# Substitutions in a minibinder against a Haloprofundus DUF7344 protein

The target is a DUF7344 domain-containing protein from Haloprofundus.

Target sequence: MSTNDSGRSLSPSTAFELLADPSRRGVLYVLLDSDGPIRYERLVERVLGREITPYDDRRRLHLELHHTAIPKLANSRFVEYDERTRRLRLTDPHDELRPYLRFARSMDESES

Starting binder sequence: SEDEEEVEELEEGMTPPTKLRLLIFALRLLIYMIRRFIKNGGDPDRIKFLIRRARLLIRFIREVIRNA

Computed backbone of the complex, before any changes:
């Protein structure tokens, strides 16, 4: 069971804790680009395709996402993981995270 | 408030306290990424790119503080 921190504004320190890890960043970018809930298996494929994590094969990325990154994100107020349907989505409060994500994304995807 | 109708405009011209918090976050994350990349034996050209970005961020932070 996770405890969402509803009612507190997002601090830069909390944003840093979420975004310091490239696997969590990859998941969040895929969710930002998705039109609604996405199945776990498709999420793994899309994160792999972004090539920003240290894992360059599906099995290693799956292990990281399943055991570490997704549990951490699901324990936040910004991501929901429905274990019954195996789907992930961004919550409504994720707008607070959006400016931080845009900056992190510019560092991951661009040298221009 | 700087509401969401002005978000695109405000990412460059946000209120100084909000802009400063974002820039400090960005610098912390960038320094962390540089340290991790160096620790893991990363590509020197990529490290140089990230350091250049950090210097630009420091300059932006100084400008925000000066204009506050």
């Amino acid at each position: 069971m996770s405890t969402n921190d509803s009612g507190r504004s997002l601090s830069p320190s909390t944003a840093f804790e979420l975004l310091a890890d490239p696997s969590r960043r990859g998941v969040l970018y895929v969710l930002l680009d998705s039109d609604g809930p996405i199945r776990y298996e498709r999420l793994v494929e899309r994160v792999l395709g972004r090539e920003i994590t240290p894992y360059d094969d599906r099995r290693r990325l799956h292990l990281e996402l399943h055991h570490t990154a997704i549990p951490k994100l699901a324990n936040s107020r910004f991501v929901e993981y429905d274990e019954r349907t195996r789907r992930l989505r961004l919550t409504d409060p994720h707008d607070e995270l959006r400016p931080y994500l845009r900056f992190a994304r510019s560092m991951d995807e661009s040298e221009s | 408030s700087e509401d969401e109708e002005e978000v695109e405009e405000l990412e460059e011209g946000m209120t100084p306290p909000t802009k400063l918090r974002l820039l400090i976050f960005a610098l912390r994350l960038l320094i962390y990424m540089i340290r991790r990349f160096i620790k893991n034996g990363g590509d020197p050209d990529r490290i140089k790119f990230l350091i250049r970005r950090a210097r630009l961020l420091i300059r932006f932070i100084r400008e925000v503080i000066r204009n506050a």

All structures and binding outcomes described here are computed predictions, with no measurement behind them.

## Trial 1: p.Ala26Met

With p.Ala26Met, in the binder's second helix, predicted affinity decreases. Ala26 lies against target Phe103, whereas the variant cannot be placed reliably on the target. A long methionine may not fit where a methyl group suffices. The starting design remains the incumbent, the best design so far and the basis of the next trial.

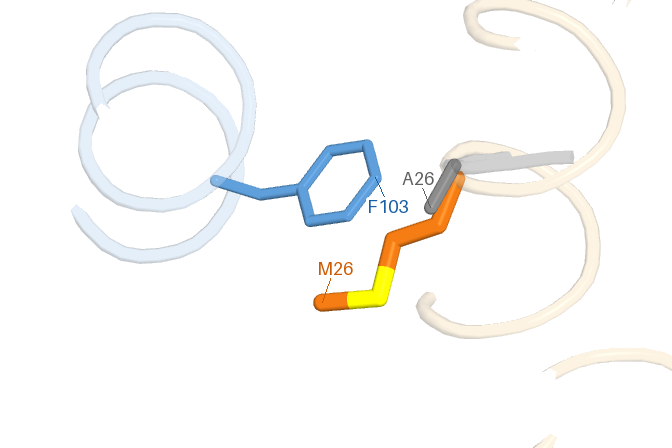
The p.Ala26Met site beside target Phe103, with the old side chain gray, the new one orange and the target blue. Here and below, any dashes link polar atoms that lie close in one sampled model; a bond that most other predictions lack is treated as absent in the text.

## Trial 2: p.Phe25Ile

The substitution p.Phe25Ile, also in helix 2, sends computed binding sharply down. Phe25 reaches target Ala15, Phe16, Leu19 and Tyr100, bridging helical segments far apart in sequence. The variant has no dependable bound structure, but the shorter, branched isoleucine probably cannot span this hydrophobic patch. Phe25 stays.

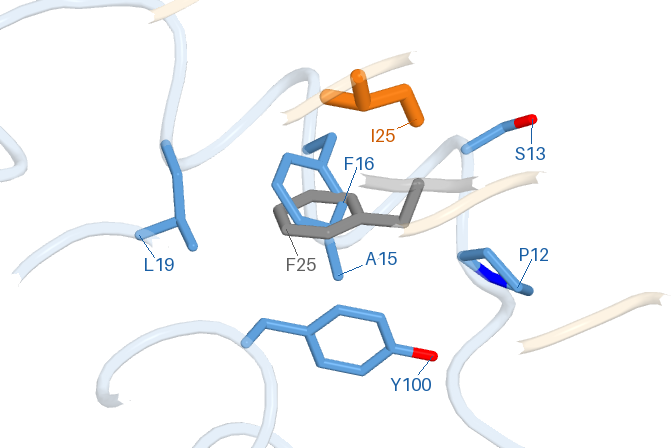
The p.Phe25Ile site among target Ala15, Phe16, Leu19 and Tyr100.

## Trial 3: p.Arg53Leu

In helix 3, p.Arg53Leu greatly decreases predicted affinity and is set aside. Arg53 forms a hydrogen bond with target Ser106, which a leucine side chain cannot do. That loss is a plausible cause, although the variant's position on the target is uncertain.

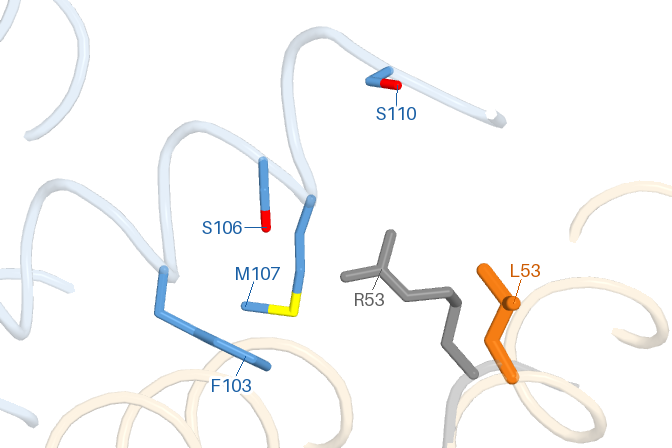
The p.Arg53Leu variant laid onto the incumbent's pose, near target Phe103, Ser106, Met107 and Ser110.

## Trial 4: p.Leu22Ala

After p.Leu22Ala, in helix 2, computed binding is essentially unchanged. Leu22 rests on target Pro99 and Tyr100, while alanine makes no consistent contact and the binder sits differently. The new arrangement may compensate for the lost packing, so leucine could still matter in the original one. The incumbent is retained.

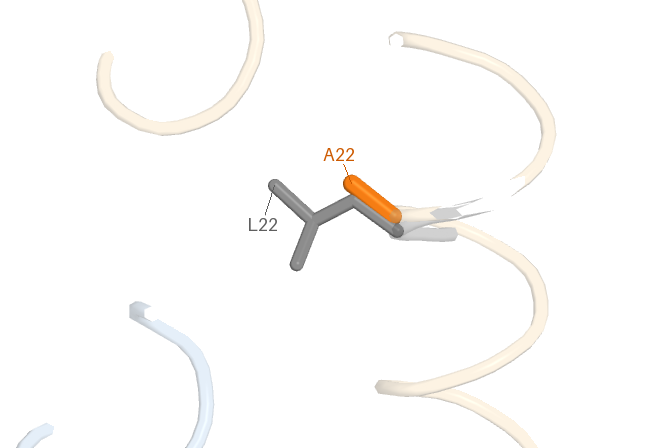
The p.Leu22Ala site, with the old binder laid onto the new pose and no target residue near enough to draw.

## Trial 5: p.Arg53Thr

With p.Arg53Thr, computed binding goes down steeply, and no clear binding mode emerges. Threonine can form hydrogen bonds, but its hydroxyl sits close to the backbone and may fall short of target Ser106. Polarity alone seems unable to replace arginine, which is kept.

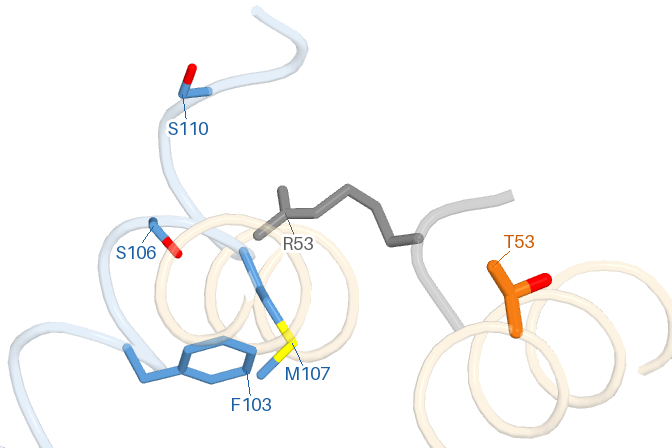
The p.Arg53Thr variant superposed on the incumbent's pose, with target Ser106 and Met107.

## Trial 6: p.Phe49Trp

Predicted affinity decreases when p.Phe49Trp enlarges a ring in helix 3. Phe49 leans on Ser110, in a target loop. The bulkier indole may be hard to accommodate there, though the modelled complex is too uncertain to show this. The incumbent stands.

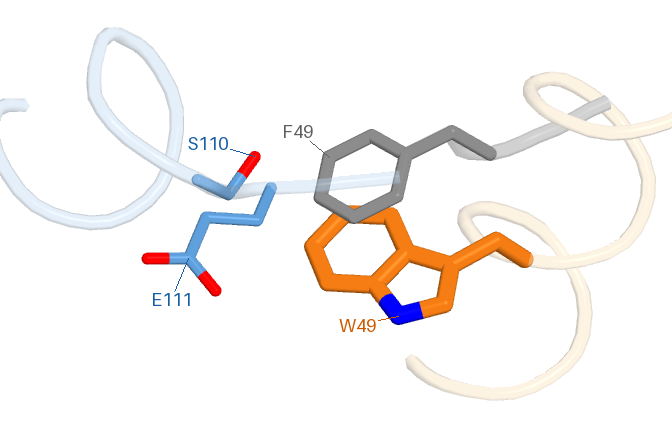
The p.Phe49Trp site next to target Ser110 and Glu111.

## Trial 7: p.Phe25Val

The substitution p.Phe25Val brings a large decrease in predicted affinity and is dropped. The packing against target Ala15, Phe16, Leu19 and Tyr100 gives way to an ill-defined interface. Like isoleucine, valine is hydrophobic but short and branched, which suggests that the site needs the reach and flat face of a ring.

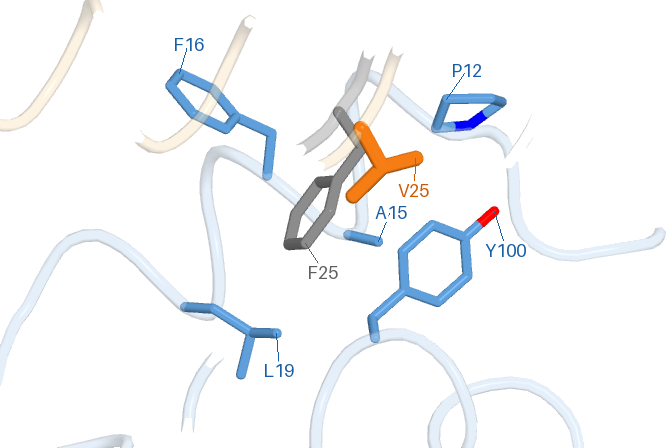
The p.Phe25Val site with target Pro12, Ala15, Phe16, Leu19 and Tyr100.

## Trial 8: p.Arg28Val

Following p.Arg28Val, in helix 2, computed binding goes down. Arg28 both hydrogen bonds to target Ser13 and lies along target Phe16. Valine has no polar group for the first role and probably too little length for the second, though its own contacts are unresolved. Arg28 remains.

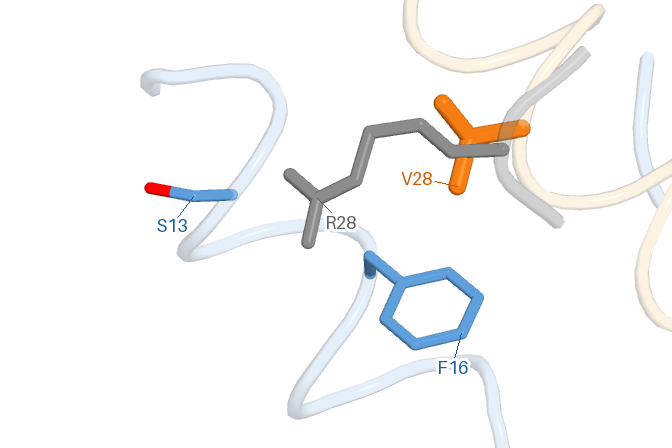
The p.Arg28Val site beside target Ser13 and Phe16.

## Trial 9: p.Arg21Tyr, p.Phe25Val and p.Arg53Tyr

Combining p.Arg21Tyr, p.Phe25Val and p.Arg53Tyr decreases predicted affinity greatly. In the incumbent, Arg21 of helix 2 touches target Pro12, Phe25 covers the patch around target Phe16, and Arg53 bonds to target Ser106. The variant finds no convincing placement. Since p.Phe25Val is very costly alone, neither tyrosine can be judged, and nothing is carried forward.

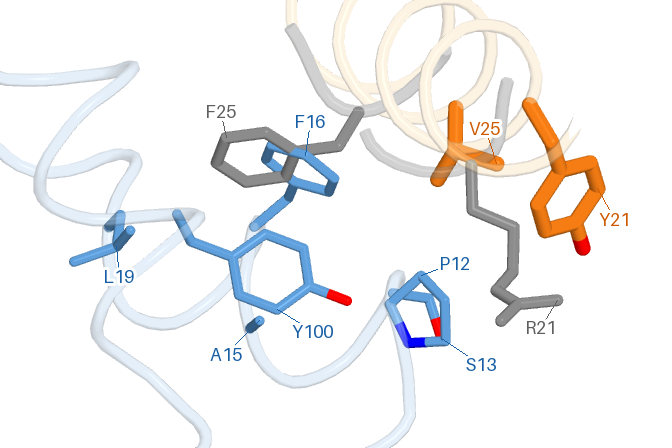
The p.Phe25Val and p.Arg21Tyr sites near target Pro12, Phe16, Leu19 and Tyr100.

## Trial 10: p.Met33Tyr

With p.Met33Tyr, further along helix 2, computed binding goes down by a wide margin. Binder Met33 meets target Met107, pairing flexible, nonpolar side chains. A rigid ring with a hydroxyl may be unable to adapt to that space, but the variant's geometry is unreliable. Methionine is retained.

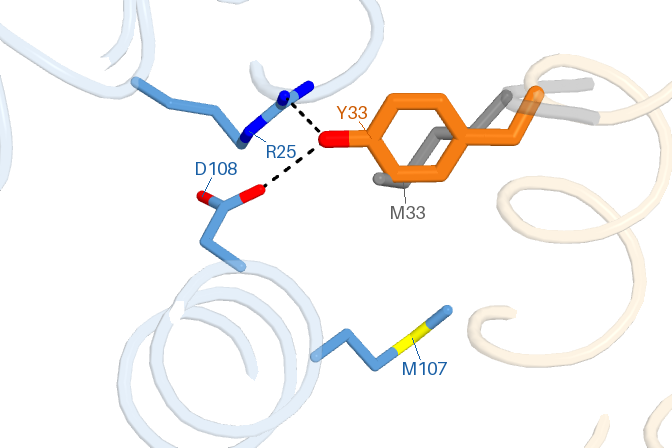
The p.Met33Tyr site with target Arg25, Met107 and Asp108.

## Trial 11: p.Phe25Trp

The substitution p.Phe25Trp decreases predicted affinity, though less severely than isoleucine or valine does. How the indole sits is unclear. It may preserve some aromatic packing around target Phe16 and Tyr100 while being too large for a good fit. The incumbent keeps phenylalanine.

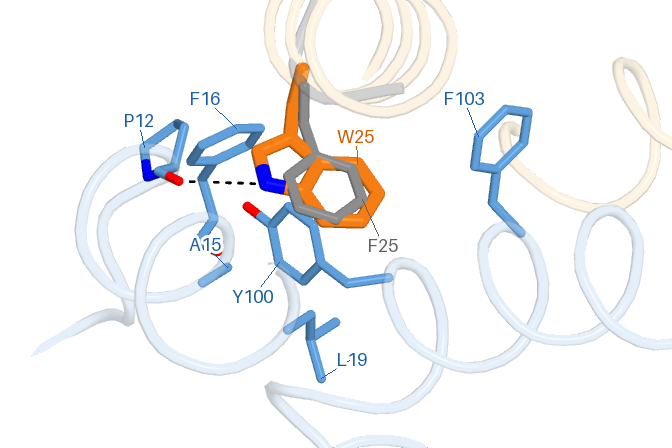
The p.Phe25Trp site among target Phe16, Leu19, Tyr100 and Phe103.

## Trial 12: p.Arg46His

Introducing p.Arg46His into helix 3 brings computed binding down. Arg46 hydrogen bonds to the backbone of target Met107, which the shorter, mostly neutral histidine may fail to reach. No trustworthy complex is available to confirm this, and the substitution is discarded.

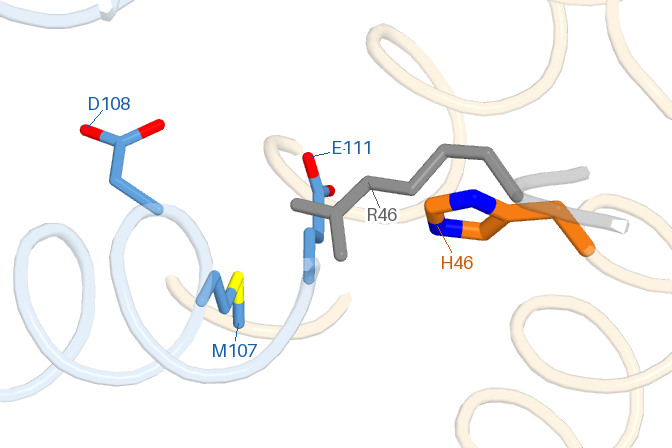
The p.Arg46His site near target Met107, Asp108 and Glu111.

## Trial 13: p.Ala26Ile, p.Arg28Val and p.Arg53Tyr

Together, p.Ala26Ile, p.Arg28Val and p.Arg53Tyr produce a steep decrease in predicted affinity and leave the binding mode undetermined. They add bulk against target Phe103 and remove the arginines that bond to target Ser13 and Ser106. Although p.Arg28Val is unfavorable alone, each substitution's share here is unknown. The incumbent is unchanged.

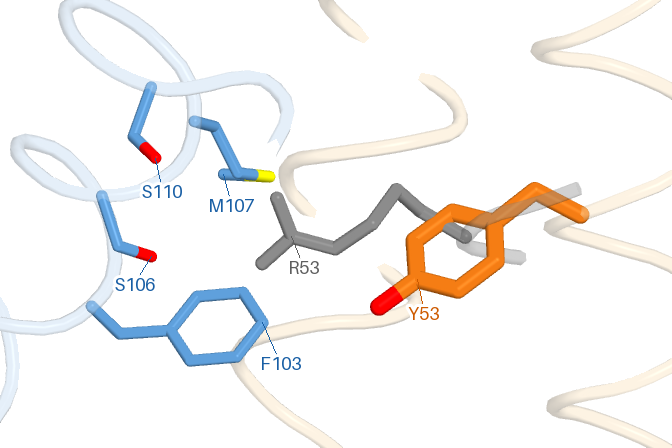
The p.Arg53Tyr site, with the variant laid onto the incumbent's pose near target Phe103, Ser106 and Met107.

## Trial 14: p.Leu30Ala

With p.Leu30Ala, in helix 2, predicted affinity increases greatly. Alanine still touches target Met107, as leucine does, and binder Phe49, Leu50 and Arg53 now pack against that methionine too. The hydrogen bond from Arg28 to target Ser13 is lost.

A likely interpretation is that leucine crowds the site, and trimming it lets helix 3 close around Met107. A smaller side chain can thus improve packing through its neighbors. This variant becomes the incumbent.

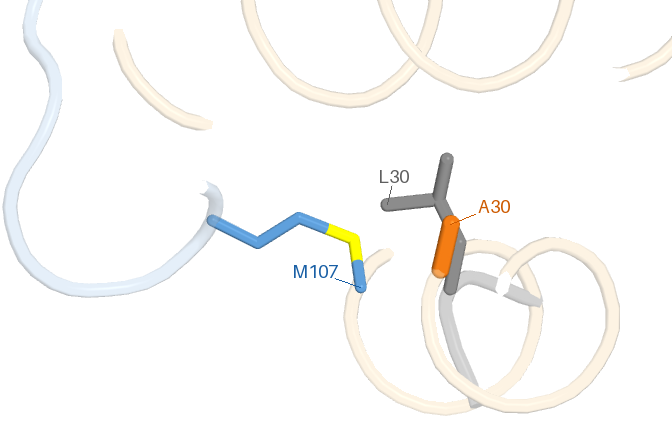
The p.Leu30Ala site beside target Met107.

## Trial 15: p.Leu22Trp

When p.Leu22Trp is added, computed binding goes up. In the incumbent, Leu22 contacts target Pro99, Tyr100 and Phe103. Tryptophan keeps these contacts and adds a hydrogen bond to the Pro99 backbone, something its ring NH allows and a leucine side chain does not.

Elsewhere, the backbone of binder Leu10 gains a hydrogen bond to target Arg102, and Phe25 extends to target Pro12 and Phe103. Binder Leu23 loses Phe103, and Ala30 now only grazes Met107. The gains appear to outweigh these losses, and the new incumbent carries Trp22 and Ala30.

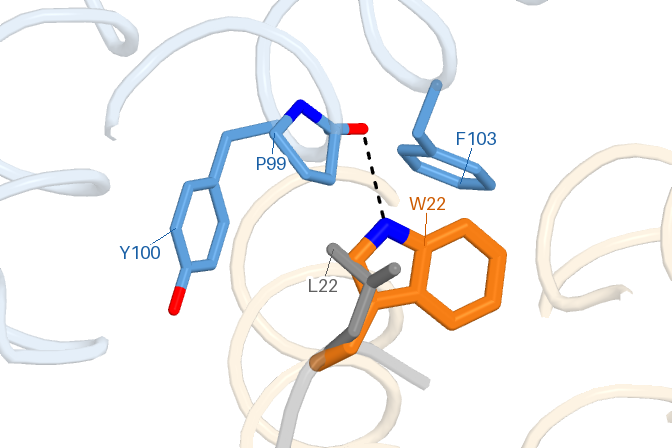
The p.Leu22Trp site with target Pro99, Tyr100 and Phe103.

## Trial 16: p.Val7Glu, p.Ala26Trp and p.Tyr32Arg

The combination of p.Val7Glu, p.Ala26Trp and p.Tyr32Arg drives computed binding far down and is not kept. Val7, in helix 1, has no persistent target contact, Ala26 faces target Phe103, and Tyr32, in helix 2, covers target Phe16 and Ala20. Tryptophan may overfill position 26, and arginine may suit the nonpolar patch poorly. With simultaneous changes and no credible complex, the causes cannot be separated.

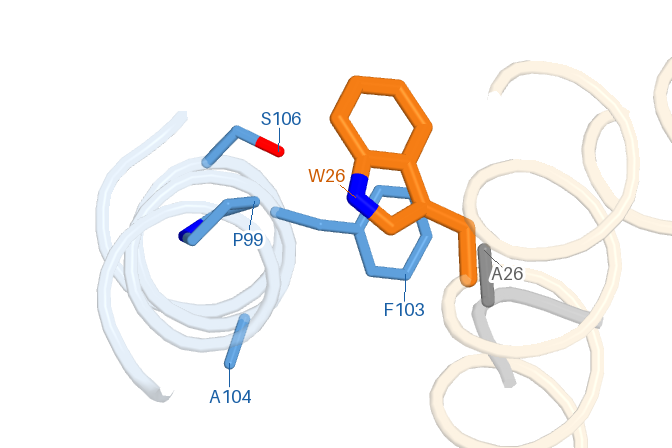
The p.Ala26Trp site, with the variant superposed on the incumbent's pose near target Pro99, Phe103 and Ala104.

## Trial 17: p.Leu10Glu, p.Ala30Leu and p.Arg53Gln

With p.Leu10Glu, p.Ala30Leu and p.Arg53Gln, predicted affinity decreases sharply, and the binder's placement becomes doubtful. Glutamate puts a charge where Leu10, in helix 1, packs against target Arg102 and Phe103. Leucine restores the bulk at position 30, and glutamine shortens a side chain that bonds to target Ser106 and touches Met107. Any of these could contribute, and the incumbent holds.

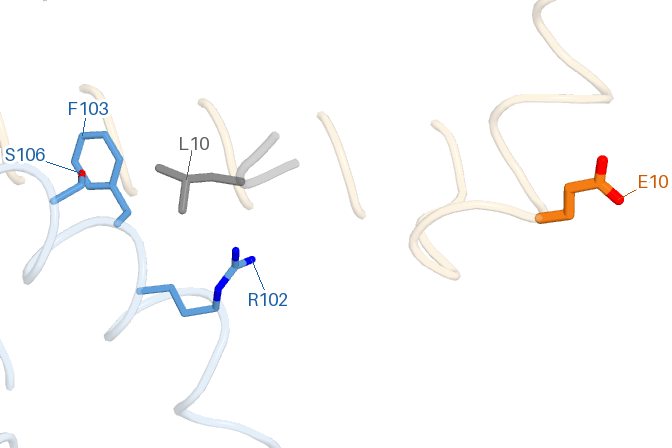
The p.Leu10Glu site, with the variant laid onto the incumbent's pose beside target Arg102, Phe103 and Ser106.

## Trial 18: p.Glu11Met, p.Trp22Leu and p.Leu57Tyr

Applying p.Glu11Met, p.Trp22Leu and p.Leu57Tyr increases predicted affinity. In helix 1, Glu11 has no stable partner on the target, whereas Met11 reaches Phe103. In helix 3, Tyr57 keeps leucine's contact with Phe103 and adds target Met107. The restored Leu22 still covers Pro99, Tyr100 and Phe103 but gives up the backbone hydrogen bond.

Binder Val7 and Leu23 also come against Phe103, and Met14 meets Pro99. Meanwhile Phe25 and Leu29 lose Phe103, and Leu10 loses its hydrogen bond to Arg102. A fuller hydrophobic enclosure of Phe103 may explain the gain, but no single substitution can be credited. All three are carried forward.

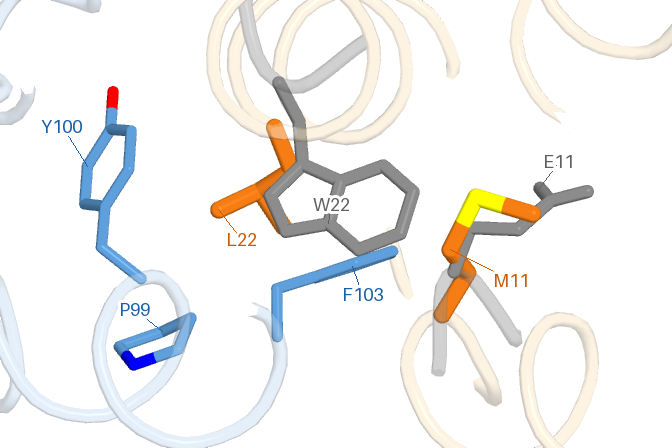
The p.Trp22Leu and p.Glu11Met sites with target Pro99, Tyr100 and Phe103.

## The design with p.Glu11Met, p.Leu30Ala and p.Leu57Tyr

The variant from trial 18 ranks best overall, with a confidently modelled interface and a predicted affinity far above that of the start.

Final binder sequence: SEDEEEVEELMEGMTPPTKLRLLIFALRLAIYMIRRFIKNGGDPDRIKFLIRRARLYIRFIREVIRNA

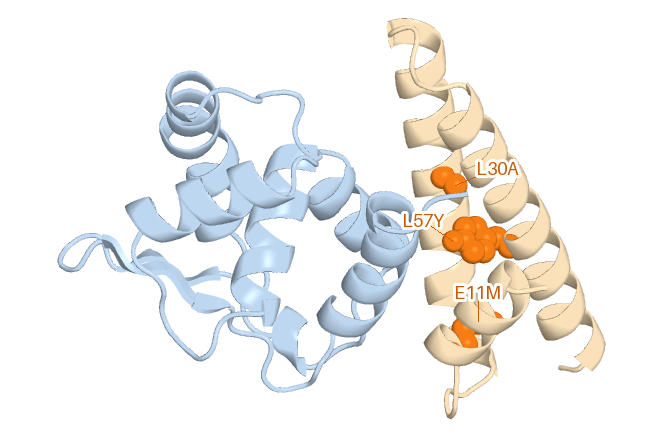
The whole final complex, with the target pale blue, the binder pale orange and side chains that differ from the start as orange spheres.

The predictions favor a binder that surrounds target Phe103 and Met107 with largely nonpolar side chains. Binder Val7, Leu10, Met11, Leu22, Leu23, Ala26 and Tyr57 gather around Phe103, while Leu29, Met33, Phe49, Leu50 and Tyr57 enclose Met107. Both target residues appear to need room: alanine is favored at positions 26 and 30, and methionine over tyrosine at 33. Position 22 is more tolerant, accepting leucine or tryptophan, with tryptophan ahead in the only direct comparison.

Around target Phe16, the predictions favor phenylalanine at position 25, supported by Arg28, Leu29 and Tyr32. They also favor long hydrogen bond donors in helix 3, with Arg46 reaching the target backbone at Met107 and Ser110, and Arg53 reaching Ser106. They weigh against short branched residues at 25 and 28, tryptophan at 25 or 49, extra bulk at 26 or 30, and shorter replacements for the arginines at 46 and 53.